Residue changes in a nanobody designed against Cronobacter sakazakii TusB

The target is protein TusB from Cronobacter sakazakii: MLYTLSRSPWQVDIHALLRLVRSGDDILLMQNGVVAALHDSRYVAVLLASPARVVALENDVEARGLVAQISSSIDTISYTEFVNLTVKHASQMAW

The starting nanobody, numbered sequentially rather than by an antibody scheme, is: EVQLVESGGGLVKPGGSLRLSCAASGFTLSDYIMAWFRQAPGKEREFVSAIFQDGSTNYARSVKGRFTISRDNAKNSLYLQMNSLRAEDTAVYYCAAIETYGTPGRVDPEIYWGQGTLVTVSS

A model of the two together, with the target as the first chain:
């Protein structure tokens, strides 16, 4: 499953997301959701402890001026790589 | 009160092994996602390993195959067996407990951190 997080992390039920994700899933942080990847945030620690791989959309990080603040444990991906994630997974869910 | 106390850190040569322990009090360890993180000097805290409530595990790519996370529910303790240690494994290692069910009135997950135990891998 591809999970897309497009809202700020305090506006979504992170507890429910953690209960649903399984190994082999991807979590994509996009739009305002990239704030969850800030290196000092409690949200990045929670997401990294999940069985899913966590990535952030590079364009959305750059548009918000956050490049220097993103956790080094979170890969940023291009729009092309995002398209590849949508092909990799049979389904996706907006969180 | 939730408390996590790490122990077992020390100085070890490359290729060596250490076993870290984390004693938990104030909660039942198997009700949480339990994890190890580490922080090298001048670097951000990074994920090492987690064990989920159902006993399944996850590892950072850099430690997979060398480190093993485990827990002993009877002793309410979390462990990290570290084998084939490398200089880049030098860091303060932190035990963490992560809530997966919200408390009424709270929307953010709580994370409880220990104070850390230092592991130095040096010739």
């Amino acid at each position: 499953m591809l999970y897309t997080l497009s809202r700020s992390p305090w506006q979504v039920d992170i507890h429910a997301l953690l209960r649903l994700v399984r190994s082999g899933d991807d979590i994509l942080l996009m739009q305002n959701g990239v704030v969850a990847a800030l290196h000092d945030s409690r949200y990045v620690a929670v997401l990294l402890a999940s069985p899913a791989r966590v990535v952030a959309l590079e364009n959305d990080v750059e548009a918000r001026g956050l490049v220097a603040q993103i956790s080094s444990s979170i890969d940023t991906i291009s729009y092309t790589e995002f398209v590849n994630l949508t092909v990799k997974h049979a389904s996706q869910m907006a969180w | 009160e939730v408390q996590l106390v790490e122990s077992g850190g020390g100085l070890v040569k490359p290729g060596g092994s250490l076993r870290l322990s984390c004693a938990a009090s104030g909660f039942t360890l198997s009700d949480y996602i339990m994890a190890w993180f580490r922080q090298a000097p001048g670097k951000e805290r990074e994920f090492v390993s987690a064990i989920f409530q159902d006993g399944s595990t996850n590892y950072a790519r850099s430690v997979k195959g060398r480190f093993t996370i485990s827990r002993d529910n009877a002793k309410n303790s979390l462990y990290l067996q570290m084998n084939s240690l490398r200089a880049e494994d030098t860091a303060v290692y932190y035990c963490a407990a992560i809530e997966t069910y919200g408390t009424p009135g709270r929307v953010d997950p709580e994370i409880y951190w220990g104070q850390g135990t230092l592991v130095t891998v040096s010739s």

All structures and binding outcomes here are predictions from computer-modelled interfaces, and none has been measured.

Round 1 makes T100Y, G102N and P109E in the binder's CDR3 loop, and with them the binder is predicted to bind the target worse. Neither the starting design nor this variant can be placed reliably on TusB, so no contacts explain the result.

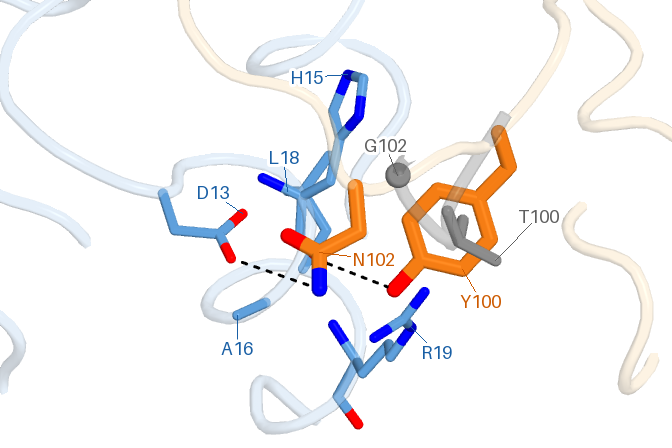
T100Y and G102N near target His15, Leu18 and Arg19, with old side chains in gray, new ones in orange and target residues in blue. Each close-up shows one of several predicted models, with close polar atoms joined by dashes; the text counts only contacts that most of the models share.

In round 2, the computed call for G102P, V107R and I111V, all in CDR3, is a probable loss. The binding position remains uncertain, and the effects of the three changes cannot be separated.

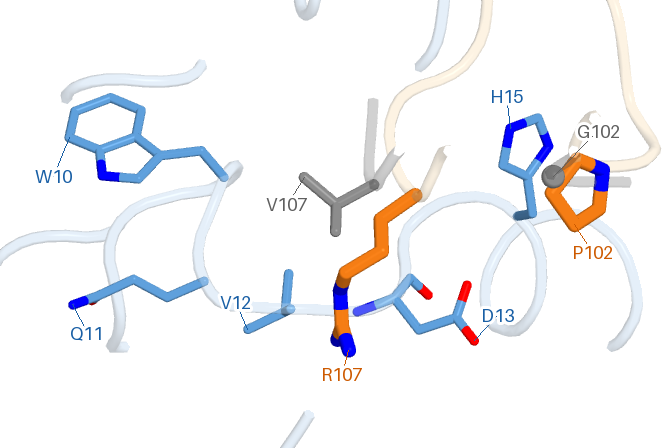
V107R and G102P with target Trp10, Asp13 and His15.

In round 3, D108T makes the modelled binder bind worse. It removes a negative charge from CDR3, but there is no dependable structure to show whether that charge has a partner.

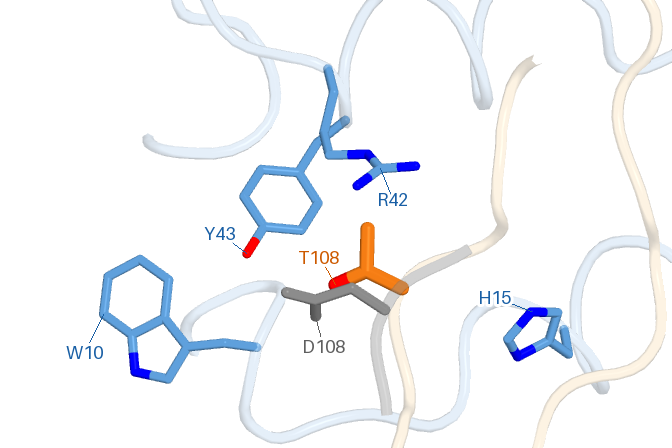
D108T with target His15, Arg42 and Tyr43.

In round 4, T100W, D108I and E110Y together are a predicted loss for binding. They make CDR3 bulkier, more hydrophobic and less acidic without settling it on a defined site.

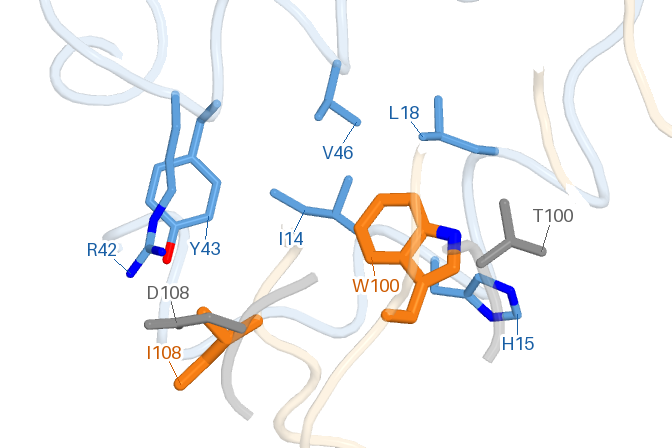
T100W and D108I near target His15, Arg42 and Val46, with the old binder laid onto the new pose.

Round 5 tests Y101Q, which lowers the predicted affinity. The aromatic ring at this CDR3 position may be more useful than a polar amide, although no contact can be assigned to either.

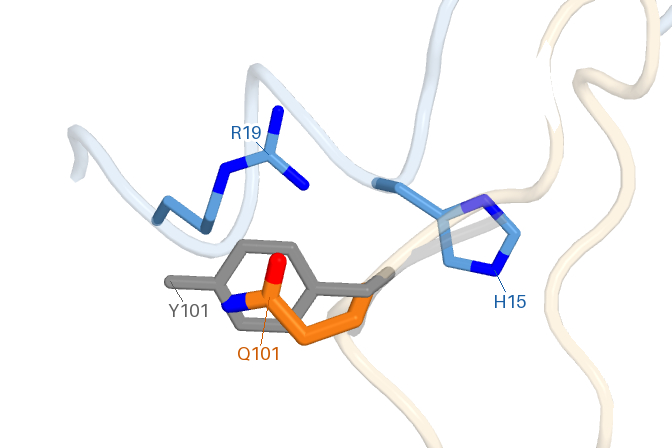
Y101Q with target His15 and Arg19.

If V107T is made, as in round 6, the prediction is that binding probably weakens. Threonine keeps valine's branched shape while replacing a methyl with a hydroxyl, and the complex is too uncertain to show why that would matter.

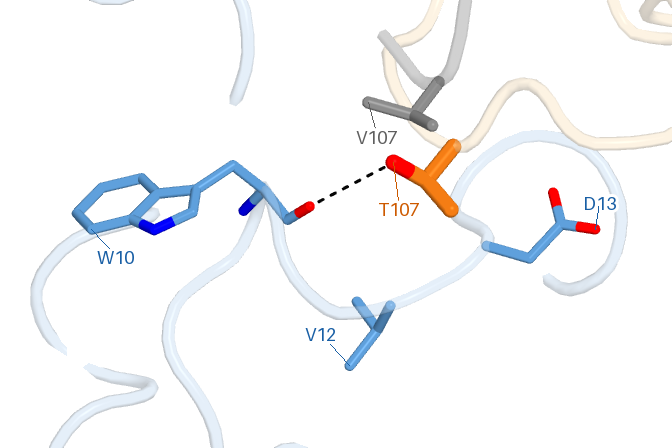
V107T with target Trp10, Val12 and Asp13.

In round 7, the computed call for Y101D, D108G and I111E is a loss. Two large, mostly nonpolar CDR3 side chains become acidic and glycine adds flexibility, again without a reliable binding position. The starting sequence remains the best design so far.

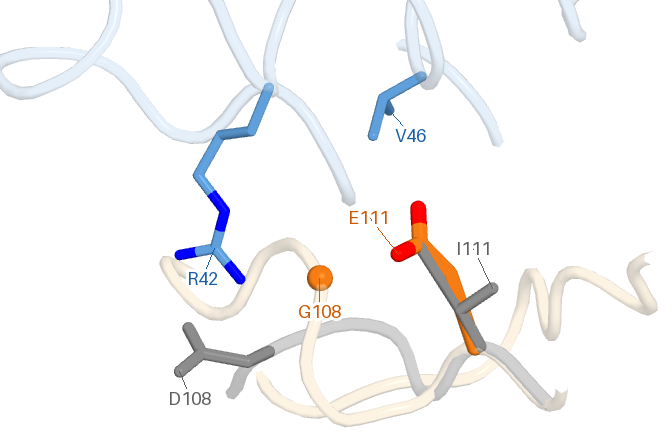
D108G and I111E near target Arg42 and Val46, with the old binder laid onto the new pose.

In round 8, N58K in CDR2, with G102P and D108H in CDR3, makes the modelled binder bind better. The nanobody now takes a defined position, in which its Lys58 hydrogen-bonds to the backbone of target Leu48, Ser50 and Ala52. A target helix ends here, and the carbonyl oxygens exposed at such an end suit lysine's positively charged amino group. Binder Pro102 and His108 have no consistent contact with TusB, so Lys58 is the likeliest contributor, though this round does not isolate it. All three changes are carried forward.

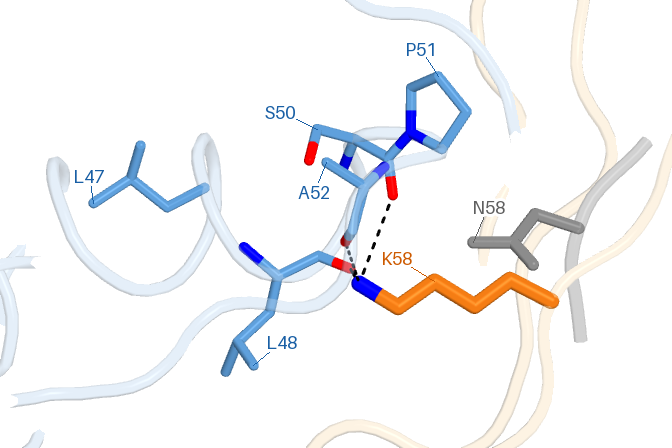
N58K with target Leu48, Ser50 and Ala52.

In round 9, K58T, Y101Q and I111Y together are a large predicted loss for binding. Beforehand, binder Lys58 holds the helix end, Tyr101 lies against target Arg19, and Ile111 meets target Val46. Afterwards the nanobody can no longer be placed with confidence. Threonine is probably too short to replace lysine's hydrogen bonds, but either CDR3 change may add to the loss. None is kept.

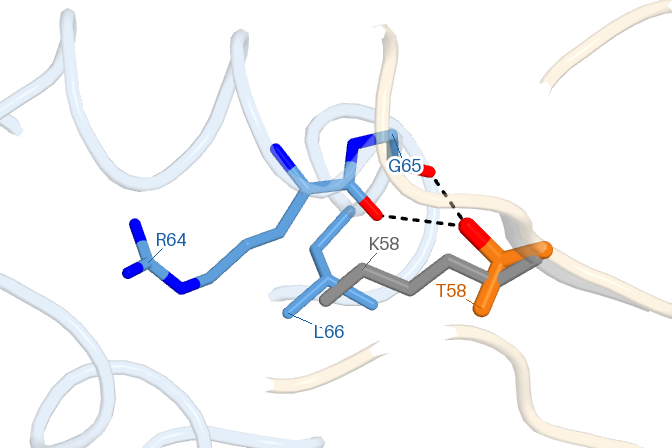
K58T near target Arg64, Gly65 and Leu66, with the old binder laid onto the new pose.

Round 10 combines F52R, K58N and P104L, which lower the predicted affinity. In CDR2, Phe52 rests on target Ala49, Ser50 and Pro51. Its replacement, Arg52, keeps the Pro51 contact and hydrogen-bonds to the backbone of target Leu18 and Val21, but approaches the like charge of target Arg22. Binder Asn58 touches Pro51 and retains only the Ser50 bond of those lysine makes, while position 104 has no stable contact either way. Target Ala49 exchanges binder Ile33 and Ile98 for Phe47 and Ala50, and the Phe47 backbone loses its bond to target Ser73. Charge repulsion and a looser hold on the helix end are both plausible costs, and the set is dropped.

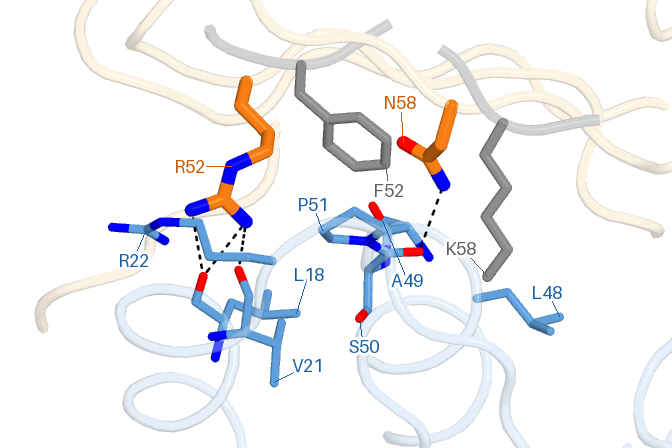
F52R and K58N with target Leu18, Val21, Arg22, Ser50 and Pro51.

If F52R is made alone, as in round 11, the binder is expected to bind better. Of the phenylalanine's contacts, Arg52 keeps only target Pro51, and here it does not crowd target Arg22. The benefit may arise elsewhere, as binder Ala50, Pro102 and His108 now meet target Ala49, His15 and Arg42, respectively. F52R is carried forward. The loss in round 10 therefore seems to depend on the accompanying changes, most plausibly the removal of Lys58.

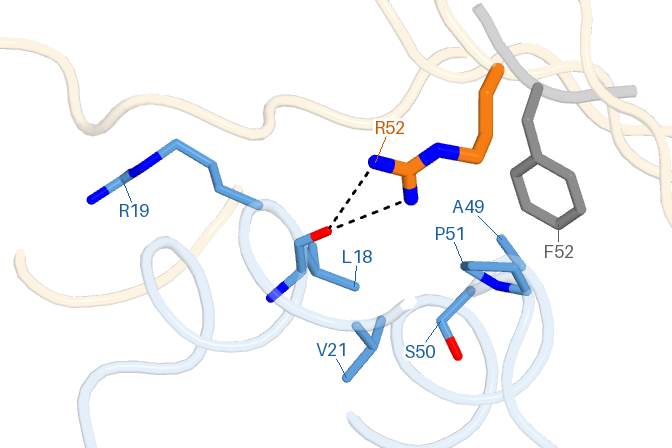
F52R with target Ala49, Ser50 and Pro51.

In round 12, the computed call for H108Q is essentially no change. Both residues hydrogen-bond through their own backbone to target His15, which needs no particular side chain. Glutamine gives up target Arg42 for contact with target Tyr43 and a bond to the backbone of target Pro9, apparently an even trade. The best design so far keeps His108.

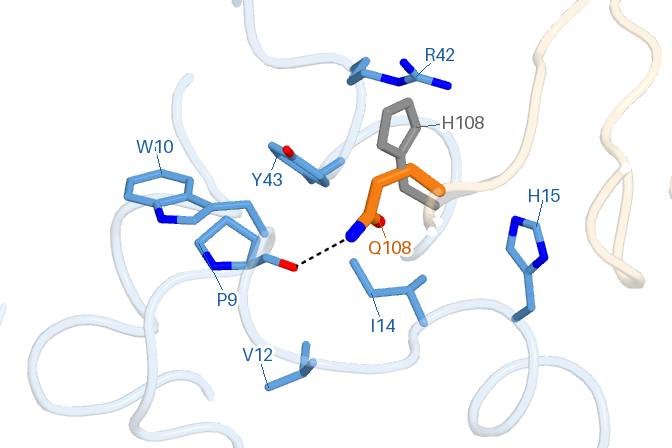
H108Q with target Pro9, His15, Arg42 and Tyr43.

In round 13, R52Q, T103S and V107T make the modelled binder bind better. Binder Gln52 stays against target Pro51, and its neutral amide adds a hydrogen bond to the backbone of target Ala49. Position 103 has no lasting contact before or after, and Thr107 loses valine's glancing touch on target His15. The backbone of binder Glu99 gains a bond to His15, while Pro102 and His108 lose their packing against target His15 and Arg42. The new bond from Gln52 is a plausible source of the gain, and all three changes are carried forward.

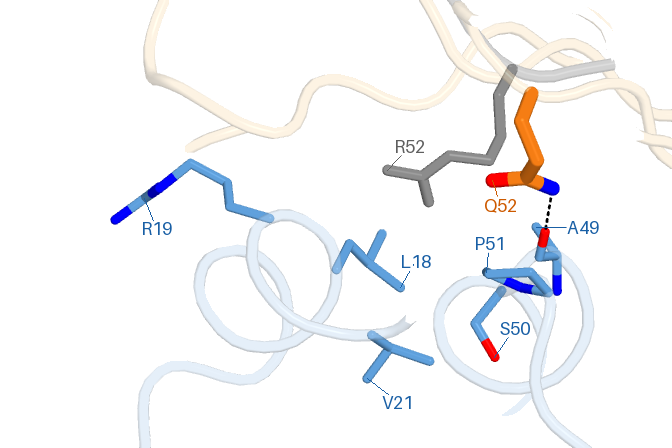
R52Q with target Ala49, Ser50 and Pro51.

In round 14, Q52R is a predicted loss for binding. Arginine keeps the contact with target Pro51 but bonds to the backbone of target Val21 instead of Ala49, bringing its charge close to target Arg22. Binder Ile33 and Ile98 leave Ala49, and Glu44 loses its bond to target Ser71, though Ile111 gains contact with target Arg42. Because Ser103 and Thr107 stay in place, this reversal isolates a preference for glutamine, which may fit the helix end better while avoiding repulsion. Gln52 stays.

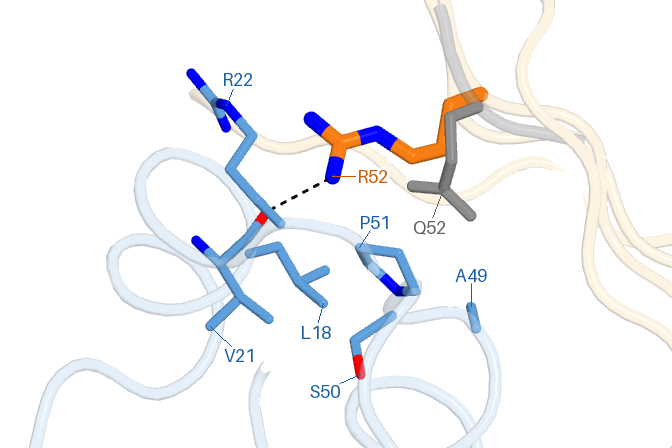
Q52R with target Val21, Arg22, Ala49 and Pro51.

Round 15 tests I111V, which slightly raises the predicted affinity. Binder Ile111 sits against target Val46, whereas the shorter valine only grazes it. Binder Ile33 also loses contact with target Leu18, and the bonds from binder Glu44 to target Ser71 and from the Glu99 backbone to target His15 disappear. These contacts do not explain the small gain. The change is kept.

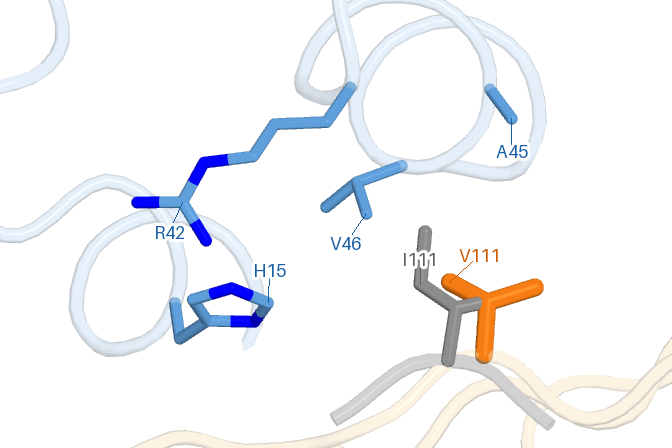
I111V with target Arg42, Ala45 and Val46.

The best design overall carries F52Q, N58K, G102P, T103S, V107T, D108H and I111V. It is predicted to bind far better than the starting design, and its interface is modelled with moderate confidence.

Its sequence is: EVQLVESGGGLVKPGGSLRLSCAASGFTLSDYIMAWFRQAPGKEREFVSAIQQDGSTKYARSVKGRFTISRDNAKNSLYLQMNSLRAEDTAVYYCAAIETYPSPGRTHPEVYWGQGTLVTVSS

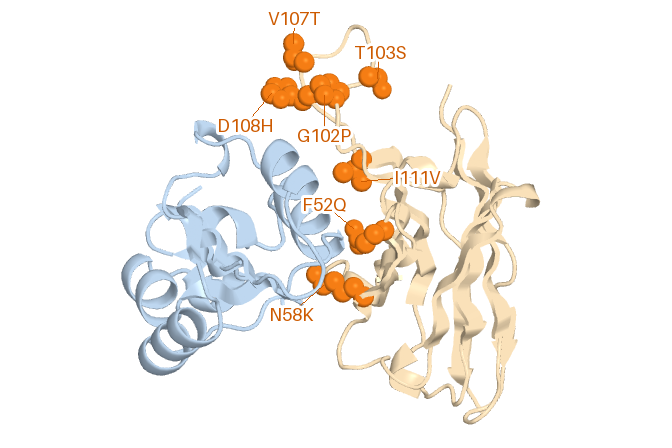
The whole final complex, with the target in pale blue, the binder in pale orange and side chains that differ from the start as orange spheres.

The predictions favor a binder that holds the TusB helix from Ala45 to Ala49 and the loop after it. In CDR2 they favor a long, positive hydrogen-bond donor at position 58, where lysine reaches the backbone of target Leu48, Ser50 and Ala52. At position 52 they favor a neutral amide, with glutamine bonding to target Ala49 and resting on Pro51. Nonpolar binder side chains cover the helix itself: Ile33, Ala50 and Ile98 on target Ala49, Ile98 also on Val46, and framework Phe37 and Trp113 on Ala45 and Phe47 on Leu48. At the edge, binder Glu44 bonds to target Ser72, and binder Arg61 forms a salt bridge with target Asp75 despite lying near target Arg53. These supporting positions are never varied, so their roles are inferred from the model alone.

In CDR3, the favored design keeps Thr100 and the aromatic Tyr101 against target Arg19 and Pro109 against target His15. Histidine and glutamine serve about equally at position 108, and valine has a slight edge over isoleucine at 111. The predictions argue against shortening Lys58, although that is only tried alongside other changes, against replacing Tyr101 with a smaller polar or acidic residue, and against directing a positive charge toward target Arg22.